Side-chain swaps in a minibinder for dUTPase

The target is dUTPase: MELTKLFNAQRQLDEHIEKEHPRQPGEDRLAKKILALHVELGELANEWRGFKFWSRDQKPRTIEHKFERFVDNLGNIEILKNPLLEEYVDNIHFAVSIALDLNVKPEKIAEFIITNVSPKKSIEDKFLYVNKKLVDLYEEIRDRNSANAVYYWVRLFEQLLQLGTILGFSWDEIEAAYFEKNKINHIRQENFY

The starting binder is: RKRFRFKFDIEDLDAGNMSLEEIIEAMVVARELEDDGDDDSEEAKKLKKIVFKVFAKLVEDDQ

The two are predicted to dock like this:
Amino acid sequence: MELTKLFNAQRQLDEHIEKEHPRQPGEDRLAKKILALHVELGELANEWRGFKFWSRDQKPRTIEHKFERFVDNLGNIEILKNPLLEEYVDNIHFAVSIALDLNVKPEKIAEFIITNVSPKKSIEDKFLYVNKKLVDLYEEIRDRNSANAVYYWVRLFEQLLQLGTILGFSWDEIEAAYFEKNKINHIRQENFY
Amino acid sequence: RKRFRFKFDIEDLDAGNMSLEEIIEAMVVARELEDDGDDDSEEAKKLKKIVFKVFAKLVEDDQ
């Protein structure tokens, strides 16, 4: 697993967003990123669907057929989308953006990230535990405990990666989907998002 | 009450002079205590302080 490429790509996107949406005086943008990640975890659960006991449709949404017309006029080309993977990498996007605000260096912390999945937690428990680590992180940020915040960022990120493994994603799939979404996010900024 | 195994005596750990192996072991034990909800004992609190001190040194850039 190589994190340096993700951090570099995220830094460029965050700089693009800053240019198009400059920080306001007194804005706590780090807190907004944490809230955004909290929301994205909920959206990921919604695409997973397994907690929806009241529905006949409780299966993850992993395939969506989209047809796009390209400039070279090859006609409509079917593009297979994985909504679950797309929501998953939105979580990765915000987690890495938070790390940049904390001045986390991927080369210094990568070997402390544990991705082994424990069989002791249900997938519901894993979703909730990621949120617990997100709250633990926020509390240390609020209390200005910079080193503790980095520790809890490592804990948050490893829990998120373990969730990705449970959802059936390899790192190669995650990395590829991250970079595809990064391109989309740049385009959105150019179109007044 | 569960007893956690330590390869090293927590009182003997010096956050300023730990090997990488000792750091990883301390973090593994700290994780297990947090994950099991056993992180408010005095032993767990001492270990967490050591881990935080190690992380403080890791995140320092040039001094």

Every structure and binding call here is predicted by computation, and none is measured.

The first variant swaps the binder's isoleucine 23 to leucine, alanine 30 to glycine, phenylalanine 55 to glutamine and leucine 58 to phenylalanine. Predicted affinity is far lower, so the start remains the working design. Originally, Ile23 and Leu58 lean on the target's Phe112, Ala30 makes no regular contact, and Phe55 sits among the target's Phe112, Val150, Tyr151 and Val154. The variant has no reliable bound structure. A polar glutamine in that greasy patch is a plausible cause, though the other swaps could contribute.

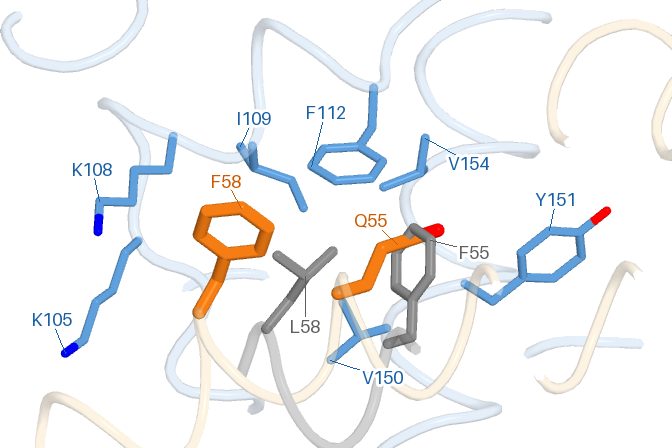
Phenylalanine 55 to glutamine and leucine 58 to phenylalanine near the target's Phe112 and Tyr151, with old side chains gray, new ones orange and target residues blue. Throughout, dashed lines are the polar contacts of just the one model drawn; the discussion ignores those that don't recur across predictions.

The variant with lysine 48 to arginine, phenylalanine 55 to asparagine, valine 59 to serine and glutamate 60 to tyrosine is a drop, predicted to bind far worse. Beforehand, Lys48 hydrogen bonds to the target's Tyr152, Val59 rests against its Val150, and Glu60 has no lasting partner. Afterward the binder cannot be placed with confidence. Making both 55 and 59 polar probably spoils the hydrophobic face of the second helix.

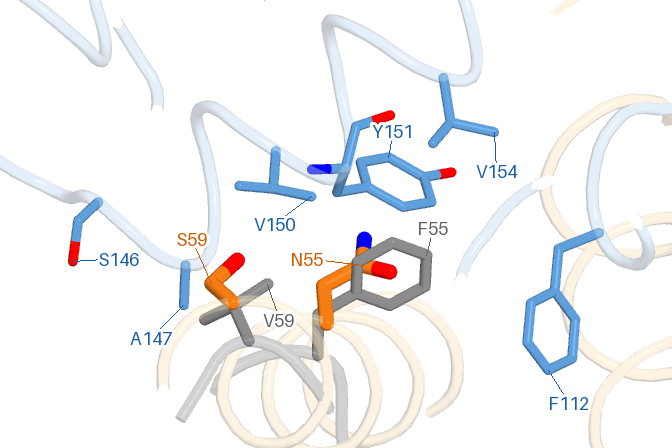
Phenylalanine 55 to asparagine and valine 59 to serine beside the target's Val150, Tyr151 and Val154.

Introducing phenylalanine 6 to glycine, leucine 20 to valine and leucine 58 to isoleucine increases predicted affinity, and this becomes the working design. Position 6, in a loop, stays off the interface. Val20 keeps leucine's contacts with the target's Glu111 and Phe112, and Ile58 still meets Phe112. Elsewhere, the binder's Glu34 gains a salt bridge to the target's Lys132, and Val59 reaches its Ala147. The helices may seat a little differently, but no single swap can take the credit.

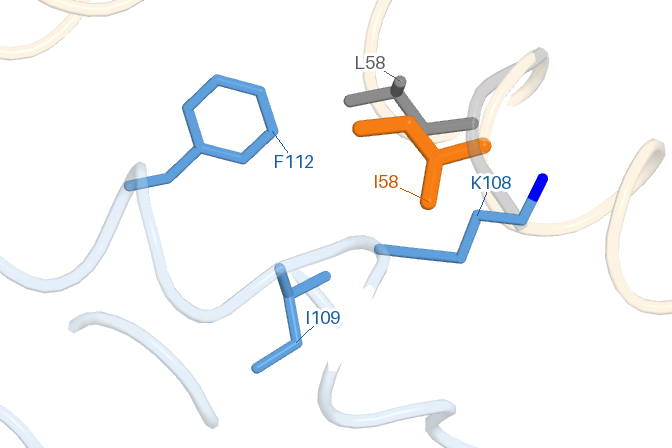
Leucine 58 to isoleucine next to the target's Lys108, Ile109 and Phe112.

When it comes to phenylalanine 55 to leucine, predicted binding stays about where it was, and Phe55 is retained. Leucine holds on to the target's Phe112, Val150 and Tyr151, and trades Val154 for Ile109. This suggests the patch needs hydrophobic bulk, with the aromatic ring optional.

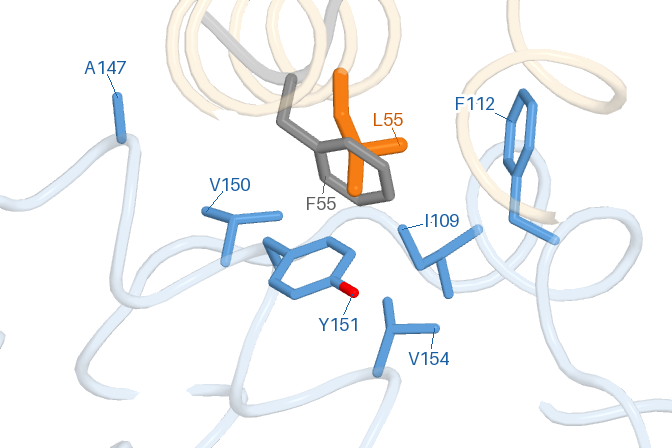
Phenylalanine 55 to leucine among the target's Ile109, Phe112, Val150, Tyr151 and Val154.

For aspartate 36 to asparagine, the computed change in binding is essentially none, so aspartate stays. Asp36 forms a salt bridge with the target's Lys120, while the neutral amide finds no consistent partner. That charge pair seems to contribute little.

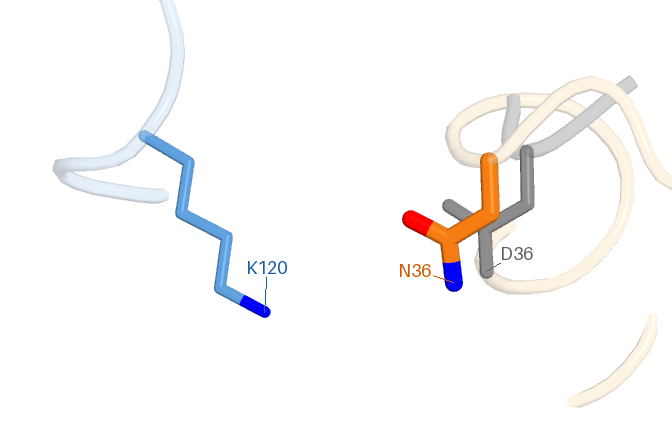
Aspartate 36 to asparagine near the target's Lys120.

With phenylalanine 52 to isoleucine, predicted affinity roughly matches the working design, which is kept. Phe52 lies across the target's Asn148, Tyr151 and Tyr152. Isoleucine gives up Tyr152, while the binder's Val28 picks up the target's Ile114. A smaller hydrophobic side chain apparently covers enough here.

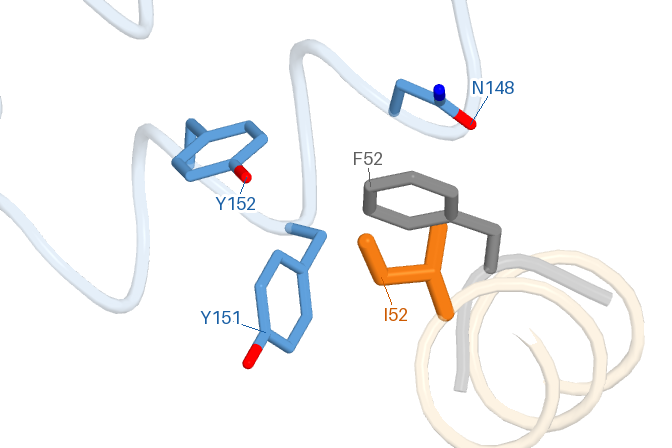
Phenylalanine 52 to isoleucine against the target's Asn148, Tyr151 and Tyr152.

Swapping isoleucine 24 to valine gives similar predicted affinity and is not adopted. Both side chains reach the target's Phe112 from the first helix, so isoleucine's extra carbon looks dispensable.

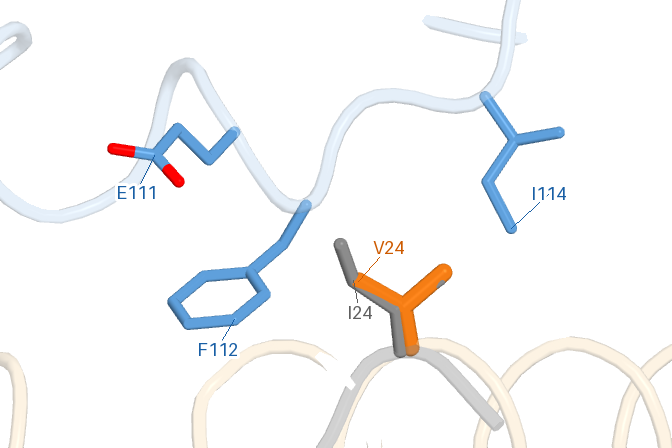
Isoleucine 24 to valine by the target's Glu111, Phe112 and Ile114.

The aspartate 62 to glutamate variant brings no real predicted gain or loss, and is set aside. Near the binder's C-terminus, Asp62 only grazes the target's Asn103, Lys105 and Lys108. Glutamate makes no dependable contact, despite the nearby positive charges.

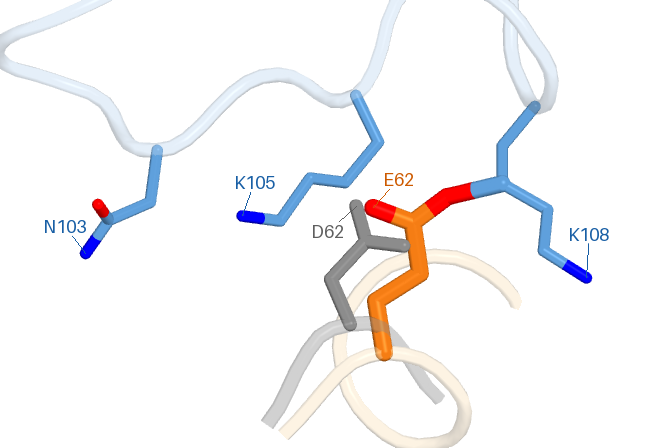
Aspartate 62 to glutamate near the target's Asn103, Lys105 and Lys108.

Introducing glutamate 34 to leucine decreases predicted affinity, so glutamate stays. Glu34 forms salt bridges with the target's Lys132, Lys133 and Arg155, although it also sits near the like-charged Asp136. Leucine merely brushes Arg155, and the binder's Lys48 loses its hydrogen bond to the target's Tyr152. The likely lesson is that this mostly positive cluster wants an acidic partner.

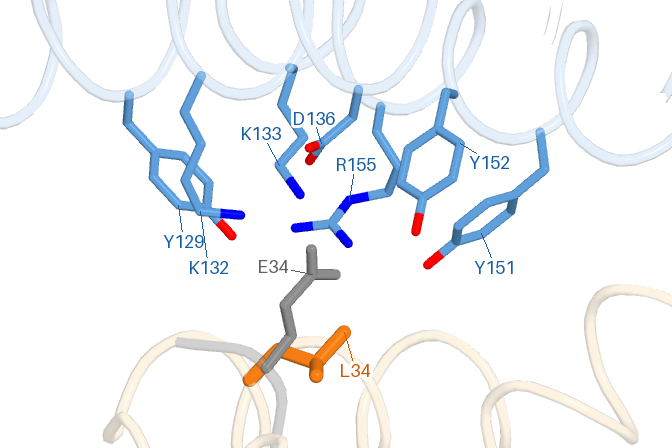
Glutamate 34 to leucine facing the target's Lys132, Lys133, Asp136 and Arg155.

With phenylalanine 55 to glutamine and valine 59 to glutamate, predicted binding gets far worse, and both are discarded. Phe55 had filled its hydrophobic patch and Val59 had covered the target's Ala147 and Val150; now no credible complex emerges. Burying an amide and a charge against nonpolar surface costs them their water with little in return, which probably explains it.

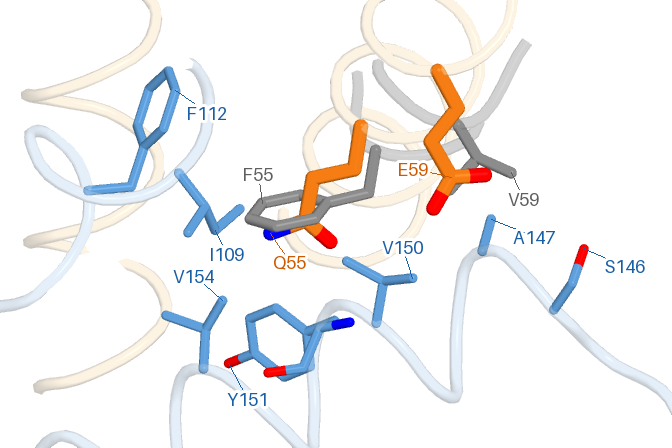
Phenylalanine 55 to glutamine and valine 59 to glutamate by the target's Phe112, Ala147, Val150 and Tyr151.

For valine 20 to tryptophan together with aspartate 62 to tryptophan, the predicted change is negligible, and neither is carried forward. Trp62 spreads over the target's Val104, Lys105, Lys108, Ile109 and Val150, far more than aspartate reached. However, Trp20 keeps only the target's Phe112, Ile23 loses that same ring, and Phe55 loses the target's Val154. The new surface may simply be offset by disturbed packing.

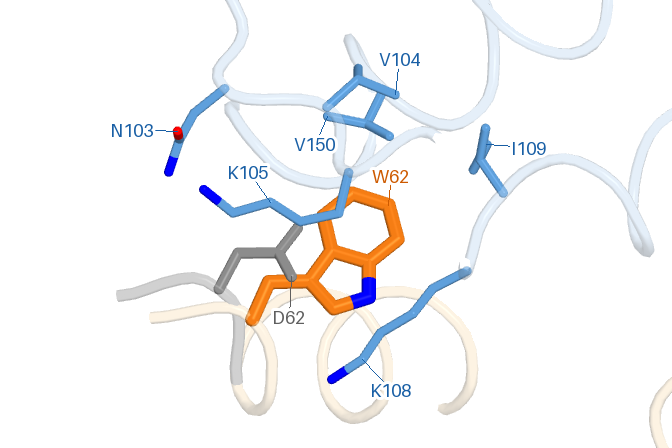
Aspartate 62 to tryptophan alongside the target's Val104, Lys105, Lys108, Ile109 and Val150.

With alanine 30 to valine and aspartate 62 to glycine, predicted affinity rises, making this the working design. Ala30 skims the target's Tyr151, and valine adds a light touch on Arg155. Gly62 retains only faint contact with the target's Lys105, and Glu34 moves away from both Lys132 and Asp136 on the target. These small changes don't explain the gain.

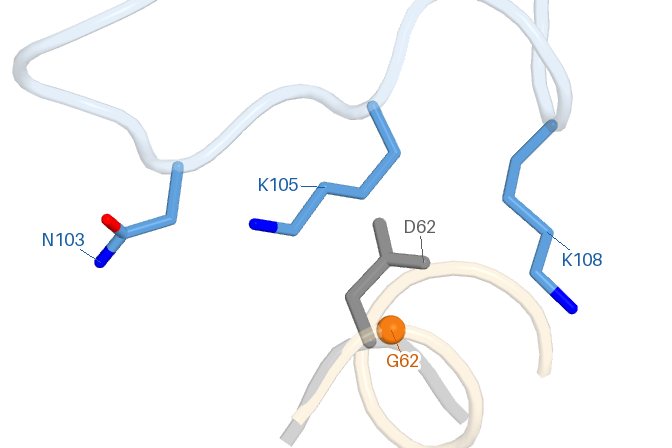
Aspartate 62 to glycine near the target's Asn103, Lys105 and Lys108.

Swapping isoleucine 58 to valine gives lower predicted affinity, so Ile58 remains. Isoleucine presses against the target's Phe112, whereas valine hardly reaches it or Lys108. The same trim was tolerated at position 24, but here the extra length seems necessary.

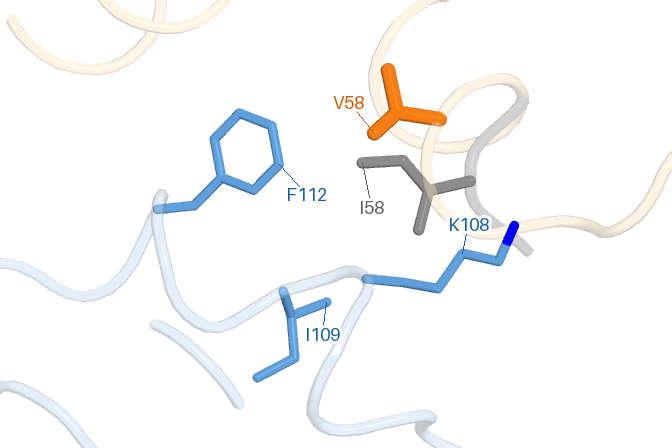
Isoleucine 58 to valine beside the target's Lys108, Ile109 and Phe112.

The variant with phenylalanine 52 to asparagine and glycine 62 to aspartate is a drop, expected to bind worse. Asn52 hydrogen bonds to the target's Asn148 but abandons Tyr151 and Tyr152. Asp62 settles against the target's Lys105, and the binder's Arg31 loses a hydrogen bond to the backbone of the target's Phe112. Lost hydrophobic cover is a reasonable suspect, but this also reverses half of the previous gain's pair of swaps.

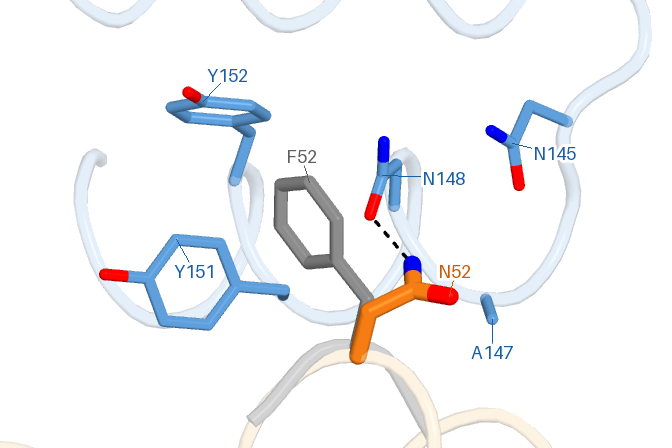
Phenylalanine 52 to asparagine next to the target's Asn148, Tyr151 and Tyr152.

Introducing isoleucine 24 to tyrosine and phenylalanine 52 to serine sharply decreases predicted affinity, and the working design stands. Tyr24 only glances off the target's Glu111, Phe112 and Ile114, where isoleucine sat firmly on Phe112. Ser52 exchanges phenylalanine's packing for a hydrogen bond to the target's Asn148, and the binder's Phe55 and Val59 both leave the target's Ala147. Both helices appear to loosen, and either swap could be responsible.

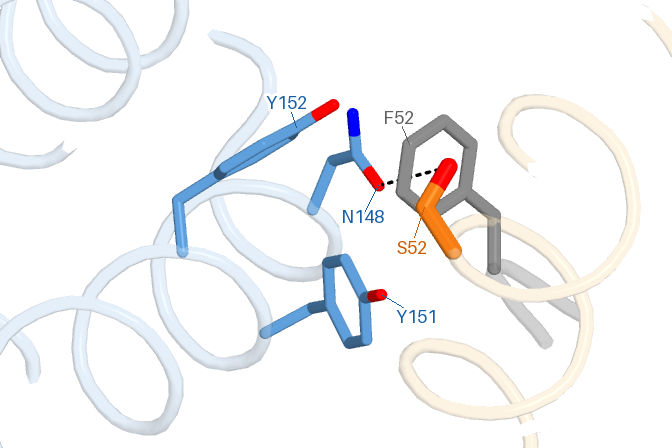
Phenylalanine 52 to serine by the target's Asn148, Tyr151 and Tyr152.

When it comes to arginine 31 to methionine, predicted binding gets better, and the swap joins the working design. Arg31 has a salt bridge to the target's Glu158, a hydrogen bond to the Phe112 backbone and contact with Ile114, but it also crowds the positive Arg155. Methionine instead lies against Arg155 and Tyr129. The binder's Met27 gains a backbone hydrogen bond with the target's Arg155, while Glu34 and Asp36 lose salt bridges to its Arg155 and Lys120. Relief from charge repulsion plausibly outweighs the polar contacts given up.

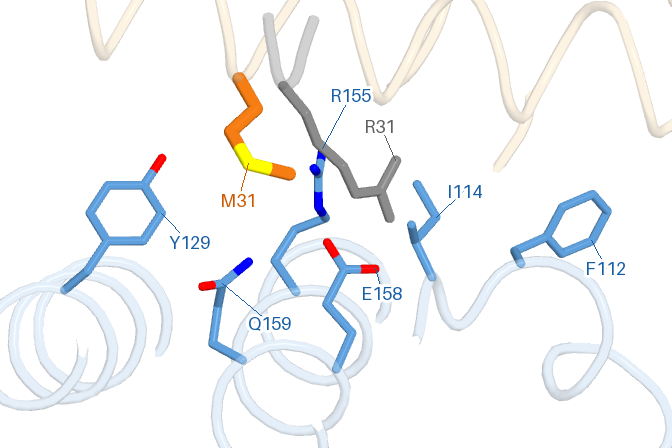
Arginine 31 to methionine among the target's Ile114, Tyr129, Arg155 and Glu158.

For methionine 31 to glutamine, lysine 48 to valine, valine 51 to leucine and valine 59 to isoleucine, the predicted change is an increase, and all are carried forward. Gln31 trades methionine's packing for hydrogen bonds to the target's Gln159 and Gln162 while staying neutral. Val48, like the lysine by this stage, is marginal to the interface. Leu51 keeps the target's Tyr151, and Ile59 keeps Ala147 and Val150, each with slightly more bulk. The new hydrogen bonds and fuller packing may both help, but their shares can't be separated.

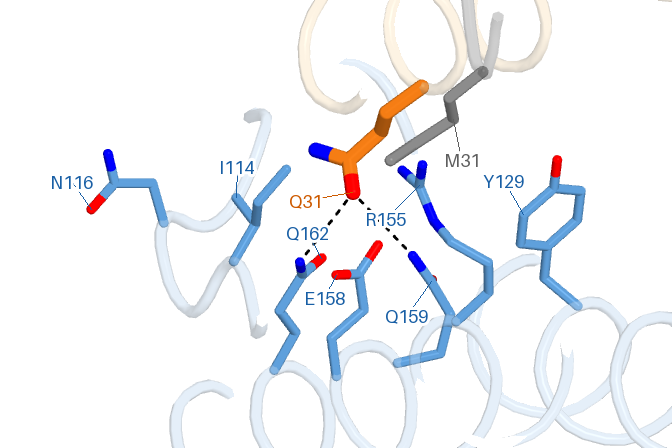
Methionine 31 to glutamine near the target's Arg155, Gln159 and Gln162.

With leucine 13 to lysine, valine 28 to arginine and aspartate 39 to glutamate, predicted affinity about matches the working design, so these are left out. Position 13 stays clear of the target, and Arg28 meets the target's Ile114 as valine did, presumably with its nonpolar stem. Position 39 shifts a fleeting contact from the target's Lys132 to Tyr129. None of the charges finds a firm partner.

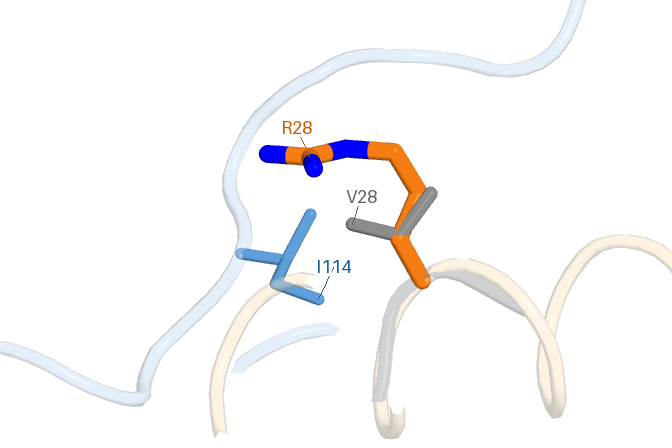
Valine 28 to arginine beside the target's Ile114.

The best design overall is the one that introduced Gln31, Val48, Leu51 and Ile59, and it also carries Gly6, Val20, Val30, Ile58 and Gly62. It is predicted to bind far better than the start, with a confidently modelled interface.

Its sequence is: RKRFRGKFDIEDLDAGNMSVEEIIEAMVVVQELEDDGDDDSEEAKKLVKILFKVFAKIIEDGQ

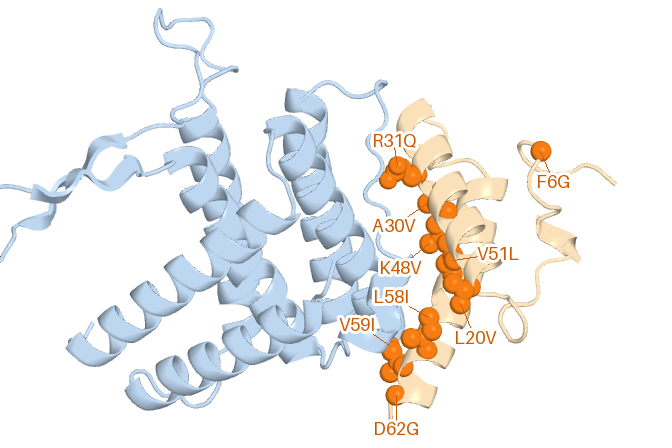
The final complex, with the target pale blue, the binder pale orange and side chains that differ from the start as orange spheres.

For this target, the predictions favor a continuous hydrophobic face across both helices. Binder positions 20, 23, 24, 27, 55 and 58 surround the target's Phe112, while 51, 52, 55 and 59 cover the surface around its Tyr151 and Val150. Phenylalanine or leucine suits 55, phenylalanine or isoleucine suits 52, and 58 does better with isoleucine than valine. Beside that core, the predictions favor an acid at 34, facing the target's Lys133, and a neutral methionine or glutamine at 31, near its Arg155.

The things to avoid are arginine at 31, a hydrophobic replacement for Glu34, and polar side chains at 52, 55 or 59, although those polar swaps were only tried in combinations. Charge at 36 and added bulk at 62 show no clear predicted benefit.